Designing a nanobody against quinol monooxygenase YgiN

The target is quinol monooxygenase YgiN from Bacteroidota, possibly a single domain of it: MHIYLTAFIKAAPGKEAALKDFLLNMVSESKKEAACLRYDLQEEVGQPGSFIFHELWESEEGLTAHNSTPHIKAFAAEAPNLLGAPVQIIKGHLVTK

The starting nanobody, numbered sequentially rather than by an antibody scheme: DVQLVESGGGSVQAGGSLRLSCAASGRTFILNAMAWFRQAPGKEREFVVAINLQNGITSYADSVKGRFTISVDNAKDTVYLQMNSLKPEDTAVYYCAAGLFYDIPPEDYDYWGLGTQVTVSS

Modelled complex:
Amino acid sequence: MHIYLTAFIKAAPGKEAALKDFLLNMVSESKKEAACLRYDLQEEVGQPGSFIFHELWESEEGLTAHNSTPHIKAFAAEAPNLLGAPVQIIKGHLVTK
Amino acid sequence: DVQLVESGGGSVQAGGSLRLSCAASGRTFILNAMAWFRQAPGKEREFVVAINLQNGITSYADSVKGRFTISVDNAKDTVYLQMNSLKPEDTAVYYCAAGLFYDIPPEDYDYWGLGTQVTVSS
């Protein structure tokens, strides 16, 4: 069953550009994962440093494997320096047909 | 960085209670999950309980459901584990863990404490 995931990531003050660069690299690496069907990064209009991920994963197993990859581990290591708020994650199932 | 320090371990008779604390320090505002694990001598570390810091939803191992309760202070930098109706098989070192994500595999938590010993005698 496909997993839809939306994540909100907010930069610490003064870290907006650094976080954006980090997240763009994370997009590039995540798209190499076979289970990754979508990995779109947006920045909120009028809110520099407030980012939104729209992700689609082939399976829960694929998403679990993604969370253990070197690029996600690298993000976890840098998060104390880059983030101004906890990452917010919402997992959903498609209800439209 | 984030540091976790457990306290409240000790010895208790079977049927007794203990309350563990885990104090988080550093950049704790980034945390989304906190959990307790335990490891008995010669065994693999096992999951006990986790809490999603955003919405308070908890997940318990079957072996502790109804006996253990996790809670968090208002500042979300101290987690408690109330352990009631303790059994000798609950004897272990109890580790506090914390993570940036609340739906990661239990073994992939980002921060770990050094542990506190709980001994339950029959």
């Amino acid at each position: 069953m496909h997993i839809y995931l939306t994540a909100f990531i907010k930069a610490a003050p003064g870290k907006e550009a650094a976080l954006k660069d980090f997240l763009l690299n994370m997009v590039s690496e995540s798209k190499k994962e076979a289970a990754c069907l979508r990995y779109d990064l947006q920045e909120e209009v009028g809110q520099p440093g407030s980012f939104i991920f729209h992700e689609l994963w082939e399976s829960e197993e694929g998403l679990t494997a993604h969370n253990s990859t070197p690029h996600i581990k690298a993000f976890a290591a840098e998060a104390p320096n880059l983030l101004g708020a906890p990452v917010q994650i919402i997992k959903g199932h498609l209800v439209t047909k | 960085d984030v540091q976790l320090v457990e306290s409240g371990g000790g010895s208790v008779q079977a049927g007794g209670s203990l309350r563990l604390s885990c104090a988080a320090s550093g950049r704790t505002f980034i945390l989304n999950a906190m959990a307790w694990f335990r490891q008995a001598p010669g065994k693999e570390r096992e999951f006990v309980v986790a809490i999603n810091l955003q919405n308070g939803i908890t997940s318990y191992a079957d072996s502790v459901k109804g006996r253990f309760t996790i809670s968090v202070d208002n500042a979300k930098d101290t987690v408690y584990l109330q352990m009631n109706s303790l059994k000798p098989e609950d004897t272990a070192v109890y580790y506090c863990a914390a993570g940036l994500f609340y739906d990661i595999p239990p073994e992939d938590y980002d921060y770990w404490g050094l542990g506190t010993q709980v001994t339950v005698s029959s």

All structures and binding effects here are computed predictions, not measurements.

1. The starting design is the first reference, and this variant makes three replacements in its CDR3 loop: Y to E at position 102, P to R at 105 and Y to S at 111. Y102 lies against target I89 and hydrogen-bonds to its backbone, P105 rests on target T64, and Y111 grazes target A76 and P80. Carrying these replacements, the binder is predicted to attach less firmly. No reliable pose emerges, though losing two aromatic rings and a stiffening proline may be the cause.

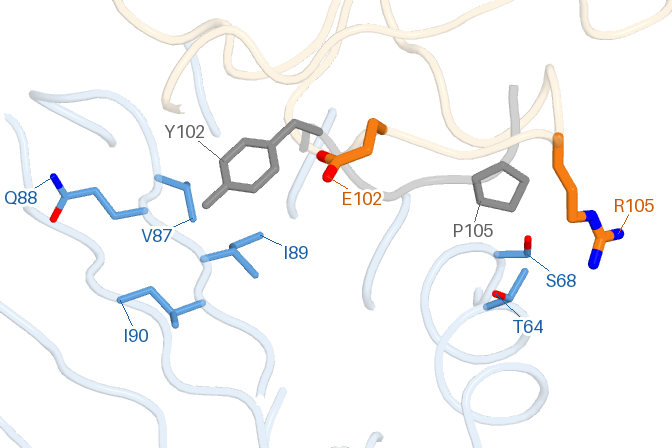
P to R at 105 and Y to E at 102 near target T64 and I89, with old side chains gray, new ones orange and target residues blue. Only one of the repeated predictions is pictured each time, with dashes for its possible hydrogen bonds; some don't hold up in repeat predictions, and the text doesn't count them.

2. Next come R to F at position 27, L to Y at 100 and D to W at 108. R27, in CDR1, contacts target P80 and hydrogen-bonds to its backbone. L100 covers target A76 and A79, while D108 bonds to target S68 and pairs with K73. The combination is predicted to hurt binding. Its pose is uncertain, but the new rings would add bulk and remove two charged bonding groups.

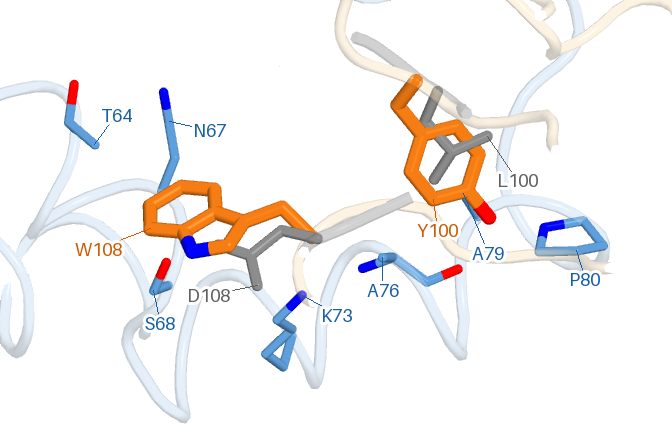
L to Y at 100 and D to W at 108, overlaid on the reference pose near target S68, K73, A76 and A79.

3. This variant has R to W at position 27, Q to N at 54 and D to Y at 110. R27 holds target P80, Q54 in CDR2 leans on target Q88, and D110 just brushes target A76. It is modelled as a worse binder than the reference. Again the binder cannot be placed reliably, and the loss of R27, shared with variant 2, is one suspect.

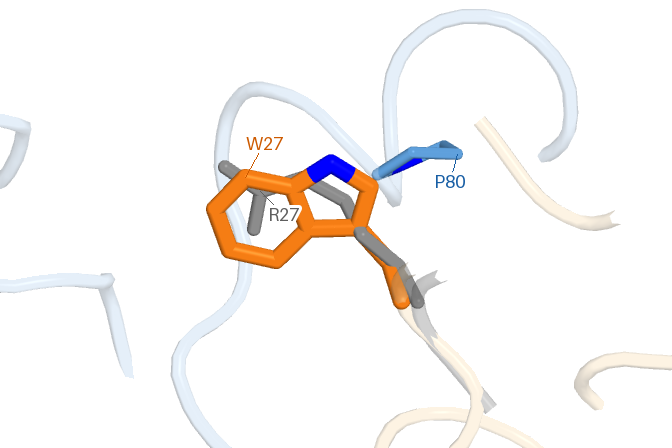
R to W at 27 beside target P80.

4. Here the replacements are L to I at position 100, which sits on target A76 and A79, and P to R at 106, which has no lasting contact. In the model, they enhance binding, and this variant becomes the reference. I100 adds target F75 to its neighbours, and R106 hydrogen-bonds to the backbone of target N67. Binder F101 trades target V87 for I72, while the D103 salt bridge to target K91 and the P105 contact disappear. A closer fit to the helical surface may outweigh those losses.

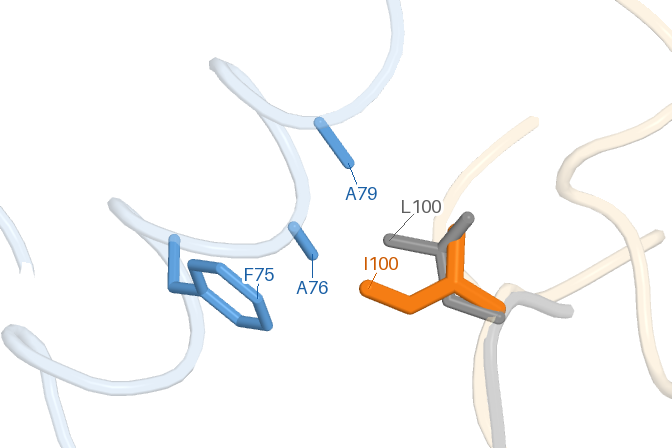
L to I at 100 with target F75, A76 and A79.

5. I to K at position 100 is paired with Y to L at 111. I100 lies on target F75, A76 and A79, and Y111 now hydrogen-bonds to the backbone of A76. The pair is strongly unfavorable for predicted binding, with no dependable pose. Lysine's charge probably suits this nonpolar patch poorly, and leucine lacks tyrosine's hydroxyl.

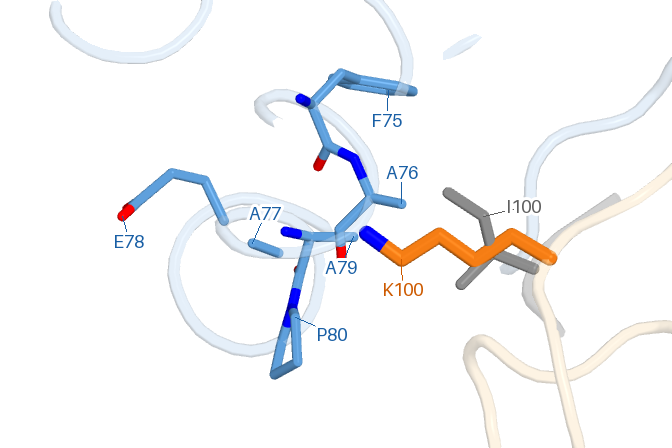
I to K at 100, overlaid on the reference pose near target F75, A76 and A79.

6. Two side chains grow: I to F at position 30, against target A79 and P80, and Y to W at 102, against target I89 and bonded to its backbone. Predicted affinity is lower than the reference's. Both new residues keep the same partners, so the contacts do not explain the decline.

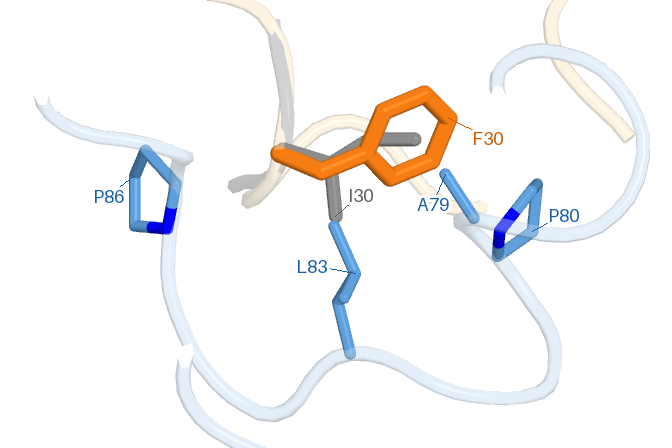
I to F at 30 near target A79, P80 and L83.

7. This variant combines I to F at position 100, Y to K at 102 and R to Y at 106. The old residues touch, in turn, the target's F75–A79 patch, I89 and the N67 backbone. So modified, the binder is expected to hold less firmly. F100 reaches on to target L83, Y106 keeps the N67 bond and D103 regains target K91, but K102 hardly meets I89. Losing that hold on the target's strand may cost more than the added contacts return.

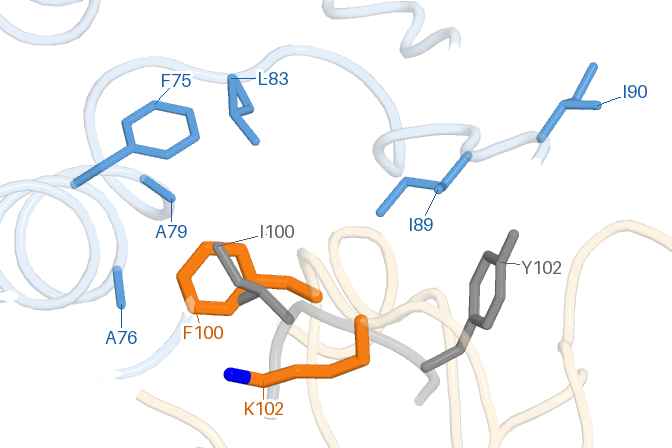
I to F at 100 and Y to K at 102 with target F75, A76, L83 and I89.

8. Now the replacements are F to V at position 101 and D to Q at 103. F101 sits among target I72, F75 and I89, whereas D103 only skims target N67. The calculation has them hurting binding badly and yields no trustworthy pose. Valine is plausibly too short to span the helix and strand residues that the phenyl ring touches.

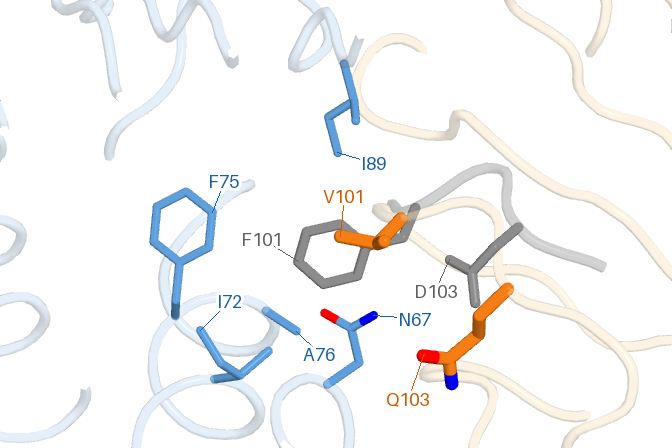
F to V at 101 and D to Q at 103 near target N67, I72, F75 and I89.

9. F to L at position 29 comes with F to Y at 101. F29 covers the target loop at L83, G84 and A85, and F101 occupies its nonpolar site by target I72, F75 and I89. This is predicted to be a far worse binder than the reference, and its pose is unresolved. Tyrosine's hydroxyl may be hard to bury, although the smaller residue at 29 could also be responsible.

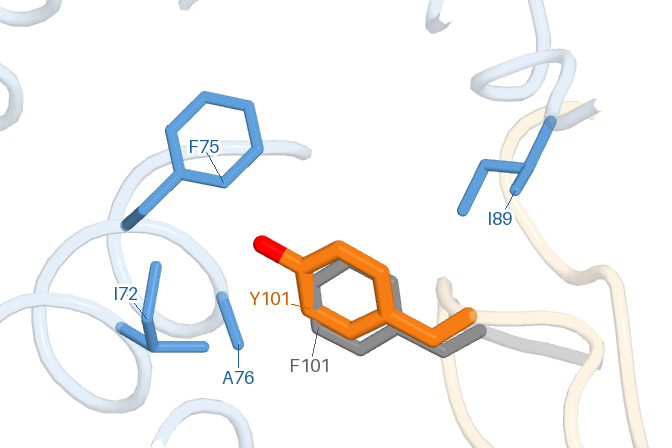
F to Y at 101 among target I72, F75 and I89.

10. Three replacements follow: I to S at position 57, I to R at 104 and D to I at 108. In the reference, I57 and I104 have no steady partner, and D108 only grazes target K73. Modelled together, they appear to enhance binding greatly, and this variant becomes the reference. I108 settles against target N67, while S57 and R104 make no consistent contact. Binder Q54 gains a hydrogen bond to the target's I89 backbone. I100 moves from target F75 and A79 toward V87, and F101 swaps F75 for N67. Exchanging an underused charge for a packing side chain may reseat CDR3, but the other two replacements could contribute indirectly.

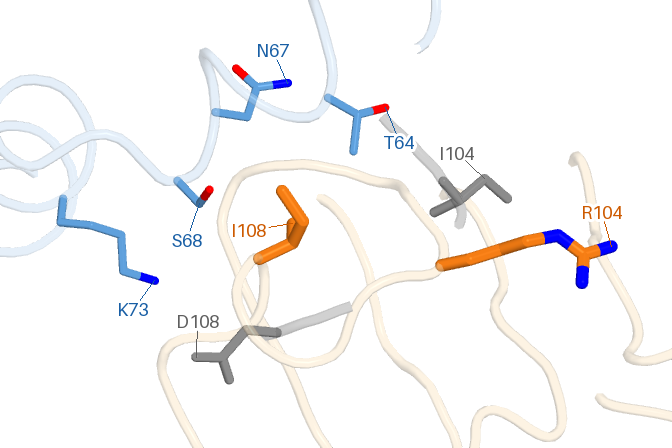
D to I at 108 and I to R at 104, with the old binder overlaid on the new pose, near target T64, N67 and K73.

11. This variant takes I to D at position 108, which touches target N67, and D to Q at 110, which now forms a salt bridge with target K73. The pair is computed to be unfavorable for binding. D108 makes only glancing contact with K73, and Q110 rests on target A76. Binder I100 and F101 return to target F75, and Q54 loses its I89 bond as Y102 gains one. This partial reversal suggests that I108, D110 or both support the reference arrangement.

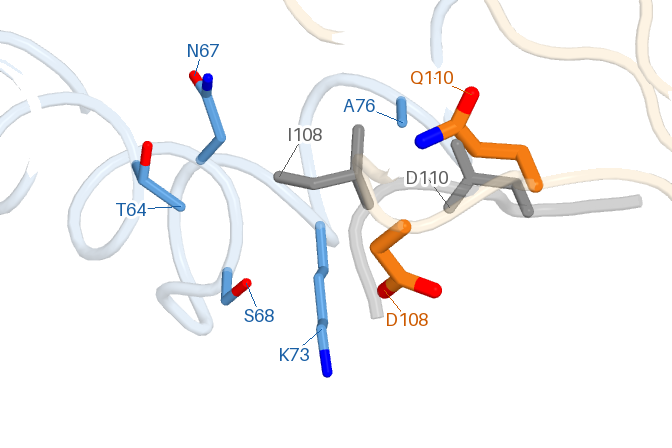
I to D at 108 and D to Q at 110 near target N67, K73 and A76.

12. F to Y at position 101 is joined by D to P at 103. F101 contacts target N67, I72 and I89, while D103 touches and hydrogen-bonds to target T64, close to the like charge of E60. Expected affinity is far lower, with no credible pose. Proline would remove the repulsion but also the hydrogen bond, and the tyrosine shared with variant 9 again casts suspicion on its hydroxyl.

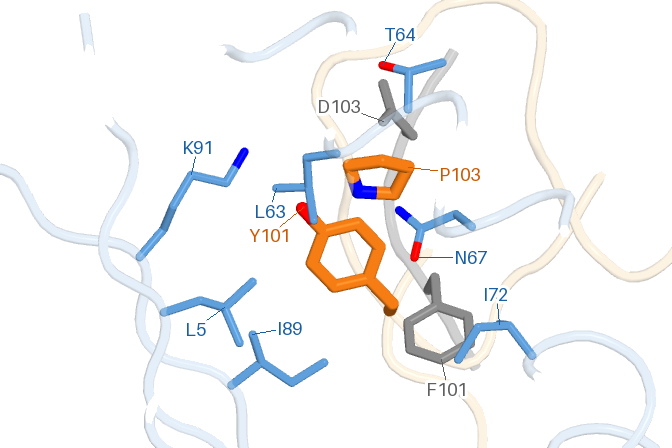
F to Y at 101 and D to P at 103 near target T64, N67, I72 and I89.

13. The replacements here are E to Y at position 107, I to V at 108 and D to F at 110. E107 has a backbone hydrogen bond with target K73, I108 meets target N67, and D110 pairs with K73. With these, the binder is predicted to attach much less firmly. Y107 reaches target T64 and S68, V108 keeps N67, and F110 spreads over N67, I72, K73 and A76. The pose shifts, however: binder F29 loses target L83 and A85, and N32 loses its bond to the V87 backbone, despite new contacts at P80 and L83. The rings seem to gain surface at the expense of existing anchors.

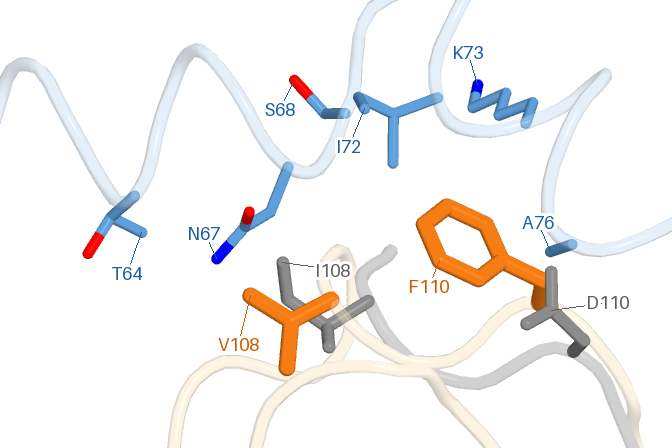
D to F at 110 and I to V at 108 with target N67, I72, K73 and A76.

14. P to A at position 105, which again rests on target T64, accompanies Y to K at 109, which lightly touches target K73. In the prediction, this hurts binding severely. Neither new residue keeps a steady contact, binder Q54 moves its bond from target I89 to V87, and I100 and F101 slip back toward target A79 and F75. Proline may be holding the loop in shape, and a lysine near K73 could be repelled.

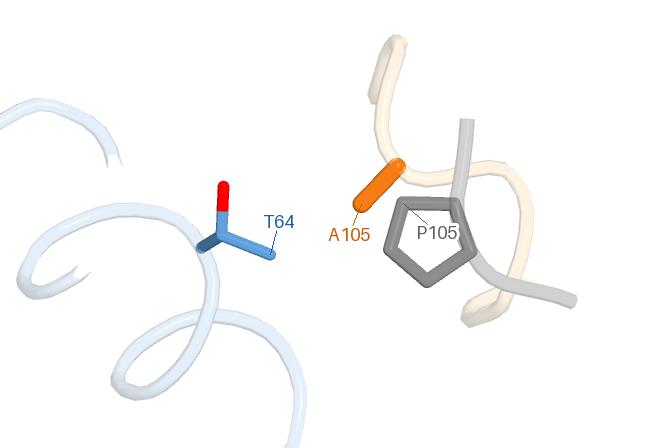
P to A at 105 beside target T64.

15. This variant has N to D at position 32 and F to H at 101. N32 hydrogen-bonds to the backbone of target V87, and F101 lies among target N67, I72 and I89. It is modelled as a much poorer binder than the reference, without a settled pose. Aspartate lacks asparagine's donor group, and histidine is probably too polar for the phenylalanine's site.

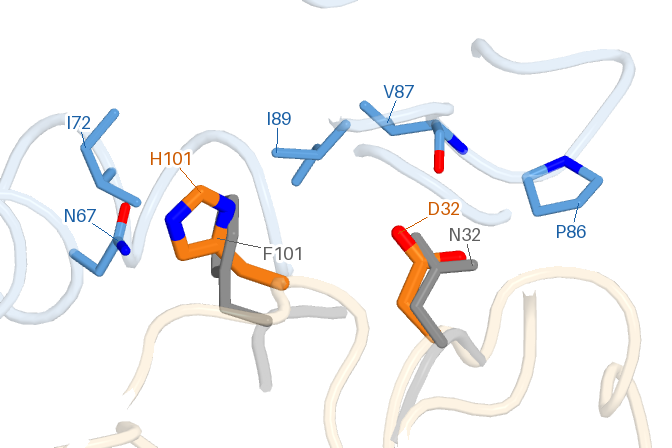
F to H at 101 and N to D at 32, overlaid on the reference pose near target I72, V87 and I89.

16. Next are R to Y at position 27, which bonds to target P80, and F to S at 101, whose ring meets target N67, I72 and I89. In the model, they sharply impair binding and leave the pose undetermined. Serine would leave the nonpolar site largely empty, and tyrosine may not reproduce arginine's reach to the backbone.

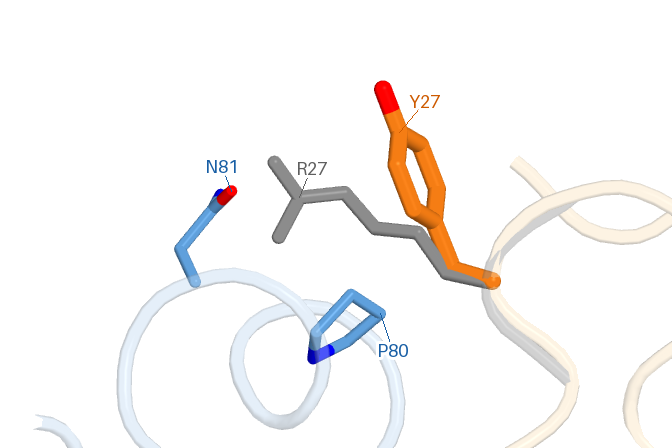
R to Y at 27, overlaid on the reference pose beside target P80 and N81.

17. N to D at position 55, which has no regular contact, comes with I to L at 100, which touches target A76 and V87. The pair is favorable for predicted binding and becomes the reference. D55 still has no steady partner, L100 lies on target F75 and A76, and binder I108 adds target T64. Leucine may fit the reseated loop better, but variant 4 gained with the opposite replacement, and neither variant isolates position 100.

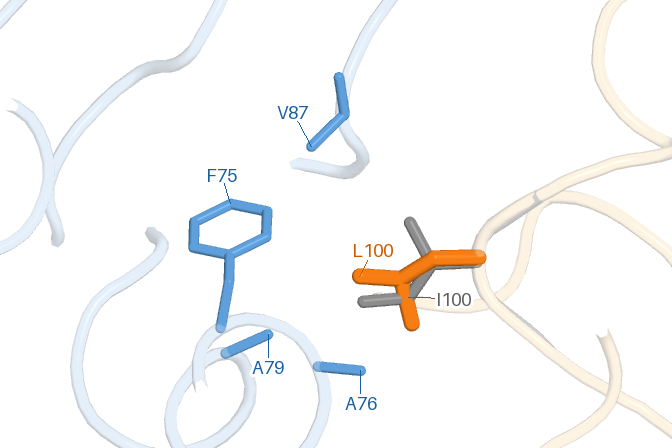
I to L at 100 with target F75, A76 and V87.

Variant 17 is the best design overall, with a confidently modelled interface and far better predicted binding than the start. It carries D55, S57, R104, R106 and I108, with position 100 back at leucine: DVQLVESGGGSVQAGGSLRLSCAASGRTFILNAMAWFRQAPGKEREFVVAINLQDGSTSYADSVKGRFTISVDNAKDTVYLQMNSLKPEDTAVYYCAAGLFYDRPREIYDYWGLGTQVTVSS

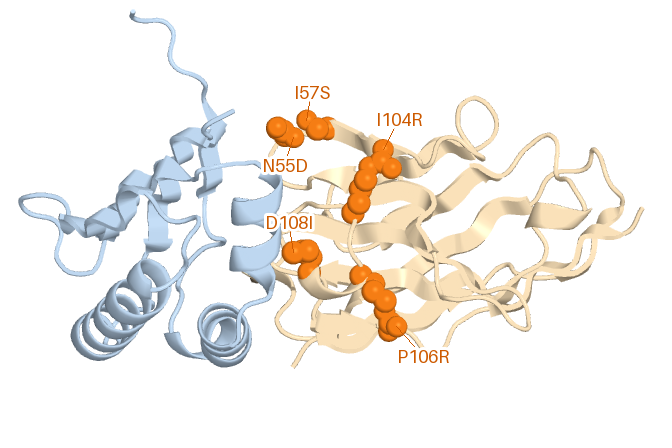
The whole final complex, with the target pale blue, the binder pale orange and side chains that differ from the start as orange spheres.

For this target, the predictions favor a nonpolar core ringed by hydrogen bonds to its backbone, though every variant changes several residues, so single-position lessons are inferences. The clearest preference is phenylalanine at binder position 101, against target N67, I72 and I89: every variant with a smaller or more polar residue there fares far worse. Position 100 favors leucine or isoleucine by target A76, rather than a ring or a charge.

In CDR1, the favored design keeps R27 bonded to target P80, I30 on A79 and P80, F29 over the L83–A85 loop and N32 bonded to V87. Binder Q54 adds a hydrogen bond to the strand at target I89. Along the target's helical face, the models favor binder D103 and P105 at T64, a nonpolar I108 on T64 and N67, and an acidic D110 opposite K73. They argue against aromatic residues at 27, 107 and 110, and against adding bulk simply to touch more of the target.